This site on PhoU, a phosphate-specific transport system accessory protein from Bacteroidota, poses a mixed chemical problem. Its helices expose aliphatic and aromatic side chains among serines, lysines and acidic residues, so a binder has to cover greasy surface while accommodating the polar groups beside it.

Target: MQELNNQAQDIEQLKEDILGMMDQVLSQLEKAKTALEESDTNIANEILALEKKVNATDISIVKSCENILALYAPVASDLRFVMAVLNISNQLERIGDHAEGIAEYIIDEEINIKFSKKILEGVRFYEMFEIALSMVSDAIYGFTKEDTEILKWVFGKDKTLNKINKKIPEIISENTKKKPEPLKQNLYLFSIMKKLERVGDLAKNIAEETIFYLDAKIIKHKRARKYKEFKKPND

Starting minibinder, 79 residues: MTRFQFDIKKFFAMVALRFIEPIGGENSALYKRLQIYKNAEDEEGLEGFDEEFLENVQDEPGEKNPLISDFIKPFRKIQ

Computed backbone of the complex, before any changes:
Amino acid sequence: MQELNNQAQDIEQLKEDILGMMDQVLSQLEKAKTALEESDTNIANEILALEKKVNATDISIVKSCENILALYAPVASDLRFVMAVLNISNQLERIGDHAEGIAEYIIDEEINIKFSKKILEGVRFYEMFEIALSMVSDAIYGFTKEDTEILKWVFGKDKTLNKINKKIPEIISENTKKKPEPLKQNLYLFSIMKKLERVGDLAKNIAEETIFYLDAKIIKHKRARKYKEFKKPND
Amino acid sequence: MTRFQFDIKKFFAMVALRFIEPIGGENSALYKRLQIYKNAEDEEGLEGFDEEFLENVQDEPGEKNPLISDFIKPFRKIQ
Repeated sequence: MQELNNQAQDIEQLKEDILGMMDQVLSQLEKAKTALEESDTNIANEILALEKKVNATDISIVKSCENILALYAPVASDLRFVMAVLNISNQLERIGDHAEGIAEYIIDEEINIKFSKKILEGVRFYEMFEIALSMVSDAIYGFTKEDTEILKWVFGKDKTLNKINKKIPEIISENTKKKPEPLKQNLYLFSIMKKLERVGDLAKNIAEETIFYLDAKIIKHKRARKYKEFKKPND
Repeated sequence: MTRFQFDIKKFFAMVALRFIEPIGGENSALYKRLQIYKNAEDEEGLEGFDEEFLENVQDEPGEKNPLISDFIKPFRKIQ
């Protein structure tokens, strides 16, 4: 009786902690986009400060999950939630790493990022950035609201992201002037775009873990009958 | 090798091929090696893409290639 109350309180605190981490990581990505748009090293330094908090939060969440498992030996949906949070925390920390990598490029005076407008438009850079951002945002909202309909958009947006990604190497290569500075800049542009591709993959992983958790919760409430339709939206 | 490292090495080869003056023509060992790397489908296709290769590509064909040399430093940074 009292231990079930304590378990529920610790699960609720874990939920609050992972939601806080989600907000931190989404803020890092929004700041990365703005820092690139404005060439603002101060915003890039804010990303680095947030990454320290994200890493500390990841460690704390892992410890909280381990303590819940050891103390309560939870079963069914509570076990699935703890396991989902462990996986989601790892995915979020990896998204933070990529945001940190982008910020480090912006701050580095020897890199001195200056991307050509022609190439940015050709590769659809900021469109891709916005798609990756919205995939993370949708994954977070689907988790927060326990809403599998929102999670469908993550998989649909992944298709658009993949289409953009397939064309990047040729577009950048064909539009790179044969001079040292454009060569350098376009290598960093390519690197940033590969980081954004990975952010999209990580958002998709979060959506998949959320669906897995919610399917177990729905089965406990006898509502399993249609959820396979949300894992891969029809074209 | 990570997916990122694989993609970056292929991209390096694609770009380097555009800057190599064909002093030995399309038959040069460096040109043929870069074509293999550009078309790699797996980690085996990038065999030999290591630091020794990067040092050698700067010196082919017996002189430094200033455009490729300028490309190698940032390439190392993004690894």

All structures and binding changes here are computed predictions, not measurements. Every mutation is on the binder, and any residue numbered above 79 belongs to the target.

Round 1 tries F4L/F19E, both in the binder's first helix. Phe4 rests on the target's Ser191 and Lys194, and Phe19 on Lys178 and Leu183. Modelled with the target, the variant is seemingly a weaker binder than the start, which is retained. It cannot be placed reliably, so its contacts are unknown. Removing two aromatic rings and putting a charge near a leucine could each be costly.

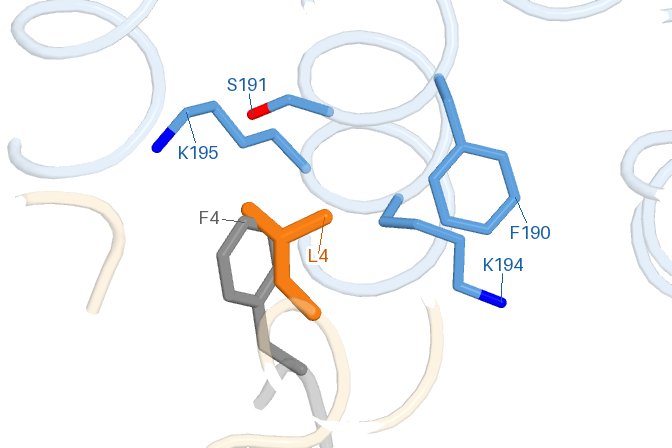
F4L laid onto the earlier pose, with the old side chain gray, the new one orange, and target Phe190, Ser191, Lys194 and Lys195 blue. These views use one predicted model apiece and draw its polar contacts as dashes; the text follows the consensus of the predictions, so the two can differ.

Round 2 makes P74V in the fourth helix, where Pro74 lies against Lys184, Leu187 and Tyr188. After P74V, the binder is predicted to gain affinity over the start, and the mutation is kept. Valine meets the same residues, although the Asp70 contact with Pro180 and the Lys77 salt bridge to Glu110 disappear. Replacing proline restores a backbone NH, which may steady the helix while preserving nonpolar contact.

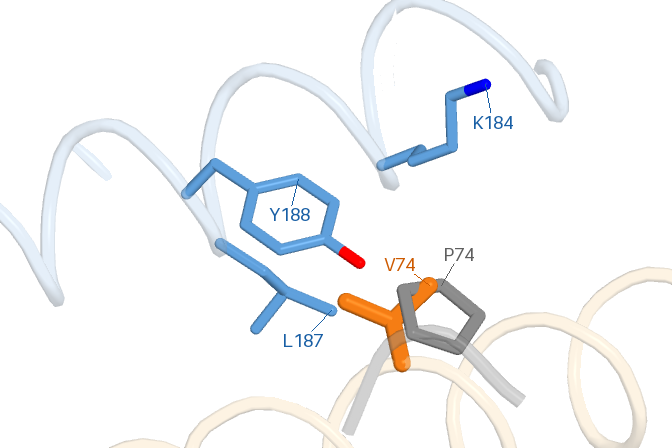
P74V beside target Lys184, Leu187 and Tyr188.

Round 3 tests F4Y at a phenylalanine that now leans on Lys194. The computed result is an improvement on the best design so far, and Tyr4 is carried forward. It hydrogen-bonds to Ser191 and lies against that serine, Lys194 and Lys195. Tyrosine probably suits this spot because its ring can cover the lysines' carbon chains while its hydroxyl tolerates polar surroundings.

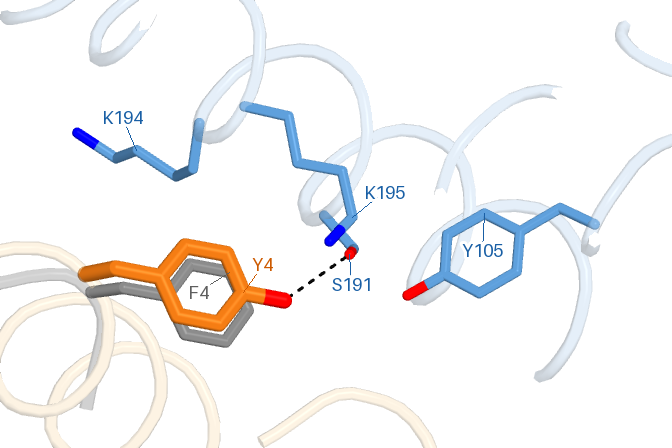
F4Y among target Tyr105, Ser191, Lys194 and Lys195.

Round 4 introduces F11W in the first helix, where Phe11 sits among Pro169, Ile172, Ser173, Leu187 and Phe190. F11W is predicted to render the binder far less potent at binding, and is dropped. Tryptophan misses Ile172 and Ser173, while Arg18 loses hydrogen bonds to Ser173 and Lys178. The larger indole may fit this hydrophobic patch poorly and displace the helix.

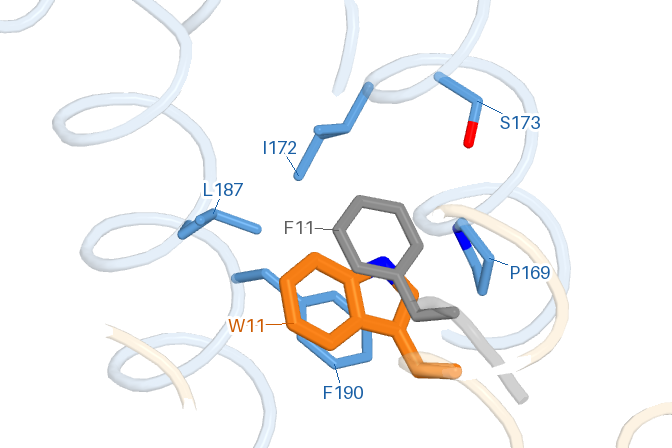
F11W with target Pro169, Ile172, Ser173, Leu187 and Phe190.

Round 5 combines I8V/M14Q/I78A. Ile8 touches Phe190 and Ser191, Met14 touches Pro169 and Ser173, and Ile78, in the fourth helix, touches Leu187, Tyr188 and Ser191. Carrying these mutations, the binder is expected to bind far more weakly than the best design so far, so none is kept. No dependable pose emerges. Shortening both isoleucines plausibly removes needed hydrophobic surface, but the individual effects cannot be separated.

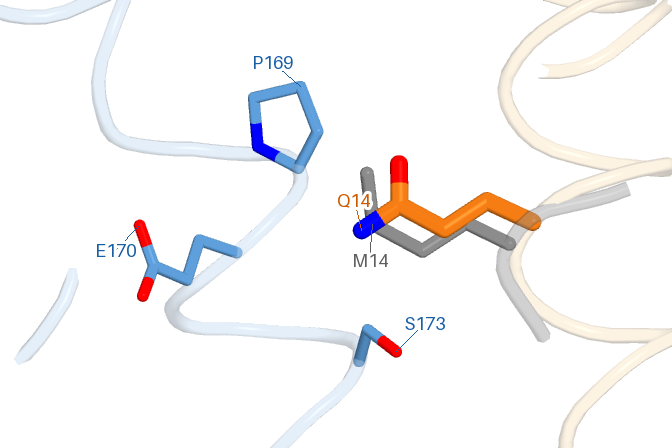
M14Q near target Pro169, Glu170 and Ser173.

Round 6 applies R3K/M14K/L67F. Arg3 forms salt bridges with Glu197 and Asp201, Met14 covers Pro169 and Ser173, and Leu67, in the fourth helix, meets Lys178, Lys179 and Pro180. The modelled variant engages the target less strongly than the best design so far and is set aside. Lys3 keeps only the Glu197 bridge and approaches the like-charged Lys194. Lys14 trades Pro169 for a salt bridge to Glu170, while Phe67 keeps the leucine's partners. Lost nonpolar contact at position 14 is one possible cause.

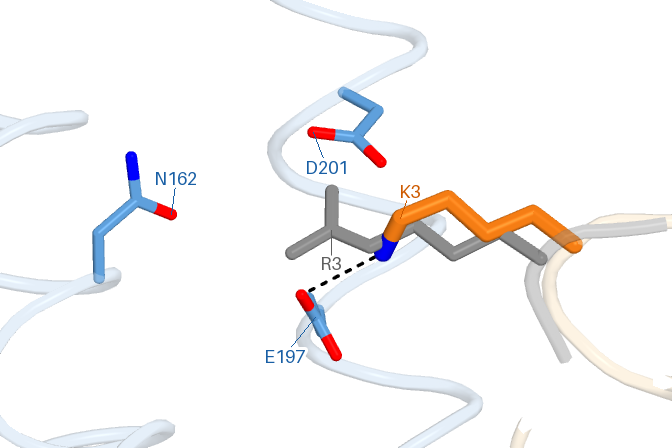
R3K with target Asn162, Glu197 and Asp201.

Round 7 tries F11V, replacing the ring that spans Pro169, Ile172, Ser173, Leu187 and Phe190. In the modelled complex, this variant appears to be a much weaker binder, so Phe11 stays. Valine reaches only Pro169 and Phe190. It is probably too short to fill the patch, however hydrophobic it is.

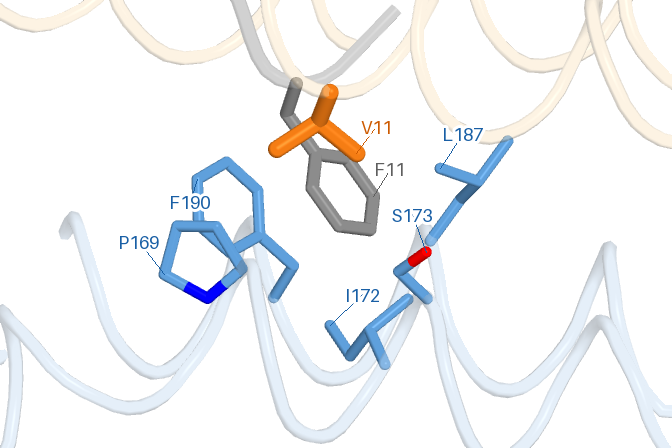
F11V facing target Pro169, Ile172, Ser173, Leu187 and Phe190.

Round 8 brings R3K/V15I/F71L. Arg3 pairs with Glu197 and Asp201, Val15 only grazes Ser173 and Leu183, and Phe71 covers Leu183 and Leu187. After these mutations, the binder shows a predicted gain in affinity over the best design so far, and all three are kept. Lys3 bridges to Glu197, Ile15 settles against Ser173, and Leu71 retains both leucines. The longer reach of Ile15 may help, though no single mutation can be credited.

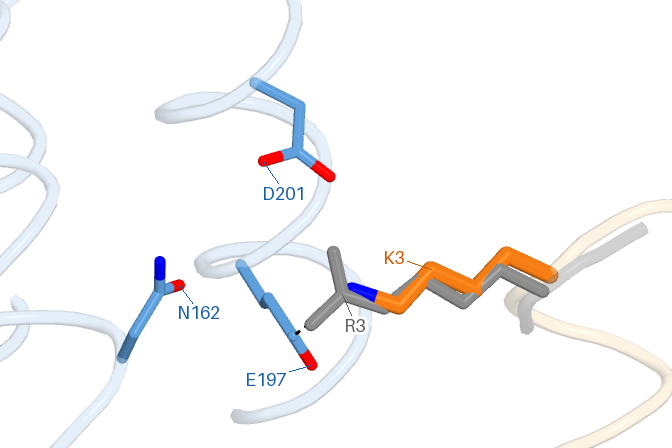
R3K beside target Asn162, Glu197 and Asp201.

Round 9 makes F11L, with Phe11 now contacting Pro169, Ile172, Leu187 and Phe190. The prediction is a large regression from the best design so far, and the mutation is discarded. Leucine holds only Pro169 and Phe190, and Tyr4 slips off Lys195. Together with the valine and tryptophan results, this suggests a patch that closely matches a phenyl ring in size and shape.

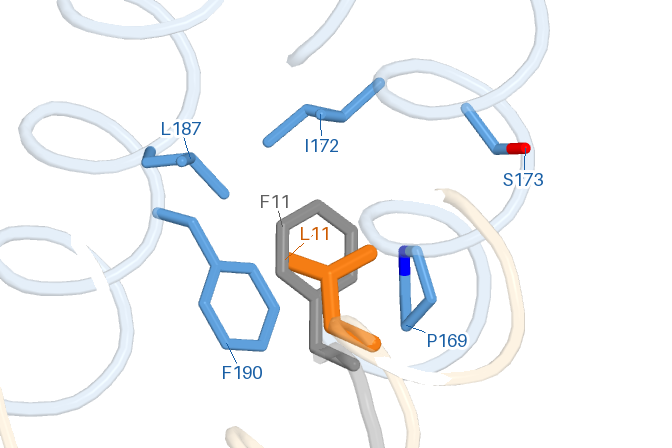
F11L among target Pro169, Ile172, Ser173, Leu187 and Phe190.

Round 10 tests R18Y/I78L. Arg18, in the first helix, hydrogen-bonds to the backbone of Ser173 and Thr176 and has a backbone hydrogen bond with Lys178. Ile78 rests on Tyr188 and Ser191. The pair is computed to make the binder far less potent at binding, and is rejected. Tyr18 lies on Ser173 and Lys177 without those hydrogen bonds, and Phe19 and Leu67 leave Lys178. Leu78 adds Tyr105 and Leu187, but touching more residues need not mean a better fit. Either mutation could be responsible.

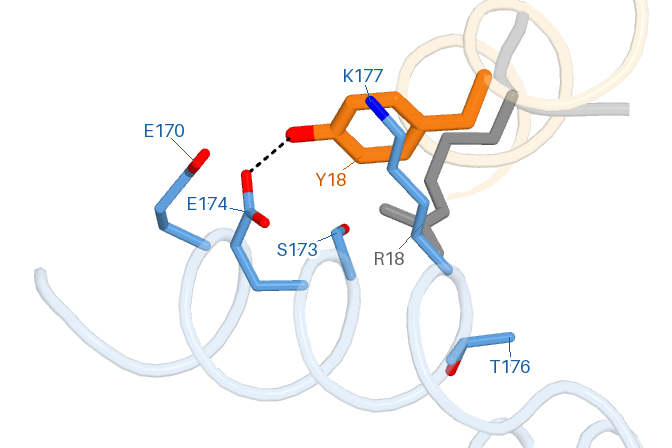
R18Y with target Glu170, Ser173, Glu174, Thr176 and Lys177.

Round 11 tries R18I alone, replacing the same hydrogen-bonded arginine. Carrying R18I, the binder forms a predicted interaction that roughly matches that of the best design so far, which stays unchanged. Ile18 touches Ser173 and Lys177, while neighboring contacts with Lys178 and Lys179 lapse. The arginine's hydrogen bonds thus seem replaceable, and their loss alone is unlikely to explain round 10.

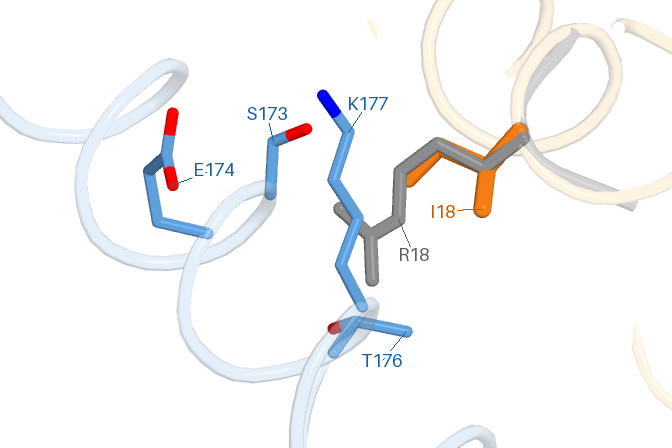
R18I beside target Ser173, Glu174, Thr176 and Lys177.

Round 12 combines F11E/R18I/L67S. Phe11 occupies its hydrophobic patch, Arg18 bonds to the target backbone, and Leu67 lies along Lys178, Lys179 and Pro180. The variant is predicted to engage the target far less strongly than the best design so far and is dropped. The binder adopts a different pose, with Glu11 bridging to Lys194 near the like-charged Glu197, Ile18 skimming the surface, and Ser67 lacking a lasting partner. A carboxylate is costly to bury, which may drive the shift.

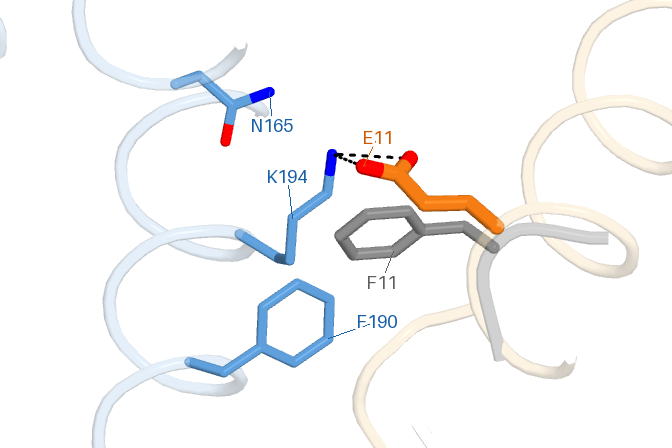
F11E, with the old binder laid onto the new pose, near target Asn165, Phe190 and Lys194.

Round 13 introduces I78F where isoleucine meets Tyr188 and Ser191. Modelled with the target, the variant looks like a far weaker binder, so Ile78 remains. Phenylalanine adds Leu187, but Tyr4 no longer nestles against Ser191 and Leu71 loses Leu183. The bulkier ring may disturb how both helices sit.

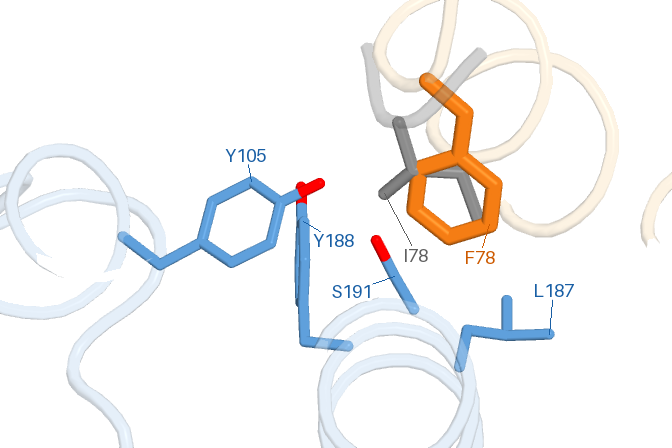
I78F against target Tyr105, Leu187, Tyr188 and Ser191.

Round 14 applies R18I/P61F. Arg18 bonds to the backbone of Ser173 and Thr176, while Pro61, in the third helix, has no persistent target contact. After R18I/P61F, the binder is expected to gain affinity over the best design so far, and both are kept. Ile18 touches Ser173 and Lys177, and Phe19 moves from Lys178 onto Thr176 and Pro180. Since R18I alone is about neutral, P61F appears to make the difference in this setting. Phe61 stays off the target, so its contacts offer no explanation, and any effect is presumably indirect.

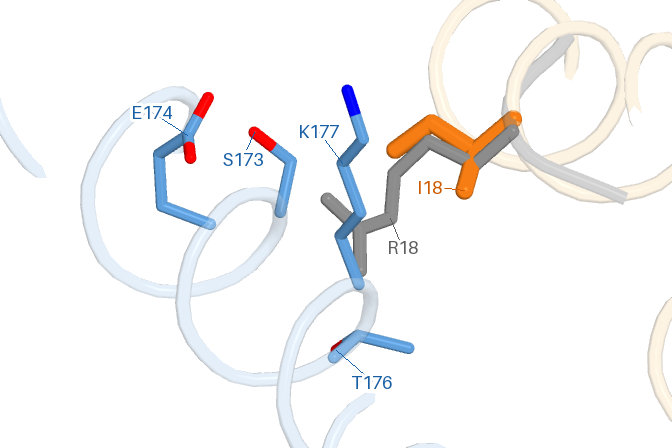
R18I with target Ser173, Glu174, Thr176 and Lys177.

Round 15 makes Y4V/D7N/I78M. Tyr4 hydrogen-bonds to Ser191 and lies against Lys194, Lys195 and Arg198. Asp7 forms a salt bridge with Lys194, and Ile78 touches Tyr105, Tyr188 and Ser191. The computed result is a regression from the best design so far, and none is kept. Val4 retains only the lysines, Asn7 touches Phe190 and Lys194 without a salt bridge, and Met78 meets Leu187 and Tyr188. The lost polar interactions may contribute, as may the altered shape at position 78.

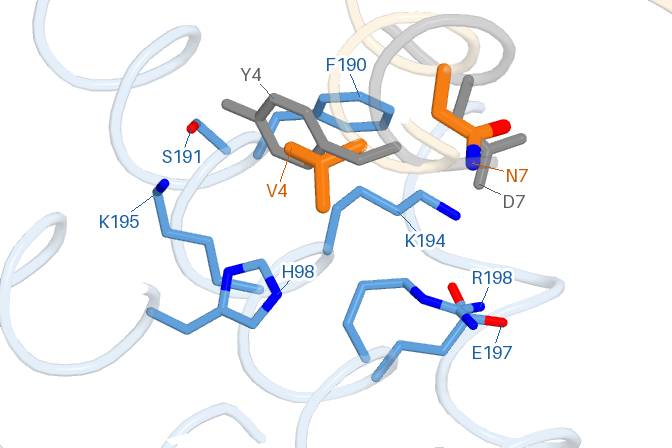
Y4V and D7N among target His98, Phe190, Ser191, Lys194, Lys195, Glu197 and Arg198.

Round 16 tests M14Q alone, where methionine covers Pro169 and Ser173. M14Q is predicted to leave the binder about as potent at binding as before, and Met14 stays. Glutamine keeps both contacts and adds hydrogen bonds to Glu170 and Ser173, which may only repay the cost of shedding water. This points toward the shortened isoleucines as the trouble in round 5, although the background differs.

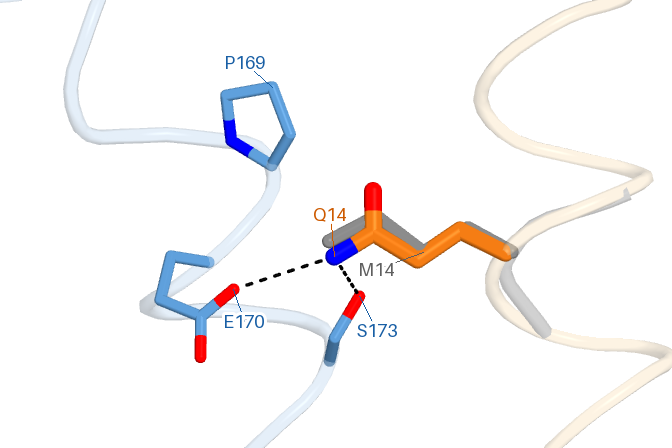
M14Q beside target Pro169, Glu170 and Ser173.

Round 17 tries F19S at a ring that touches Thr176, Pro180 and Leu183. Carrying F19S, the binder forms a weaker modelled interaction than the best design so far, so Phe19 is retained. Serine merely brushes Leu183, Ile15 shifts from Ser173 to Leu183 and Leu187, and Asp70 loses its salt bridge to Lys184. A small polar side chain probably leaves this end of the site poorly covered.

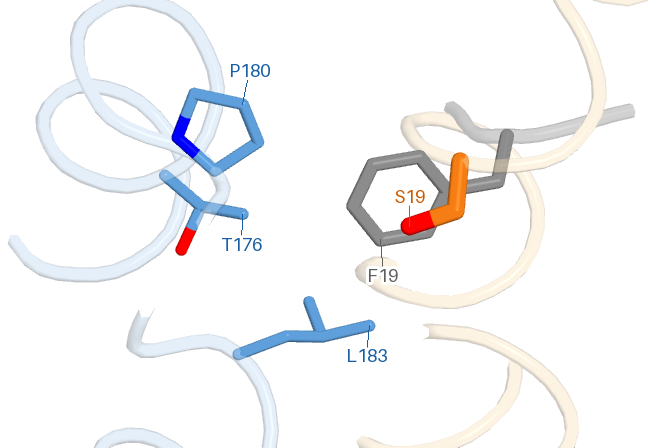
F19S near target Thr176, Pro180 and Leu183.

Round 18 introduces D70W in the fourth helix, where Asp70 pairs with Lys184. The variant is computed to engage the target much less strongly than the best design so far and is discarded. Tryptophan touches Lys184 but cannot form the salt bridge, while Val74 loses Lys184 and Leu67 loses Pro180. Both the missing charge and the added bulk may be to blame.

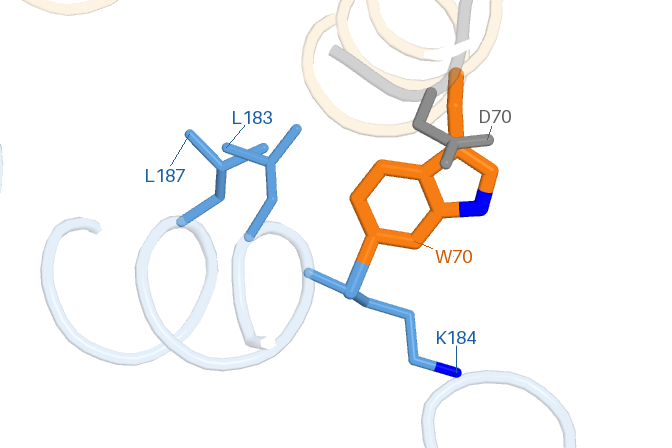
D70W with target Leu183, Lys184 and Leu187.

The best design overall comes from round 14 and carries R3K/F4Y/V15I/R18I/P61F/F71L/P74V. Its predicted binding ranks far above that of the start, and its interface is modelled with confidence.

Final sequence: MTKYQFDIKKFFAMIALIFIEPIGGENSALYKRLQIYKNAEDEEGLEGFDEEFLENVQDEFGEKNPLISDLIKVFRKIQ

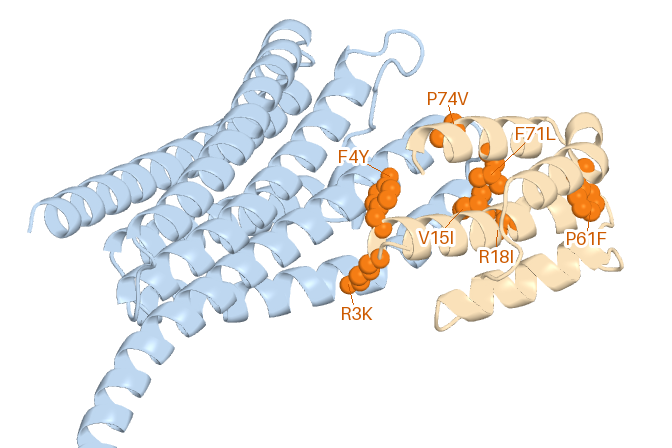
The final complex, with the target pale blue, the binder pale orange, and side chains that differ from the start as orange spheres.

For this target, the predictions favor two helices that cover the hydrophobic surface around Leu187 and Phe190 with closely sized side chains. The clearest preference is phenylalanine at binder position 11, where valine, leucine and tryptophan all fare much worse. Isoleucine is favored at 78, though only the change to phenylalanine is tested alone there. Phenylalanine outranks serine at 19, and valine outranks proline at 74. Ile8, Ile15, Leu67 and Leu71 complete the nonpolar face, with their individual contributions unresolved, and Phe61 seems to help from outside the interface.

Around that core, the predictions favor Tyr4 hydrogen-bonded to the target's Ser191. The best design also pairs its Lys3, Asp7, Asp70 and Lys77 with the target's Glu197, Lys194, Lys184 and Asp108, respectively. Positions 14 and 18 are more forgiving, with methionine or glutamine accepted at the former and arginine or isoleucine at the latter. The predictions argue against shrinking or charging the main hydrophobic side chains, and against adding bulkier rings at 11, 70 or 78.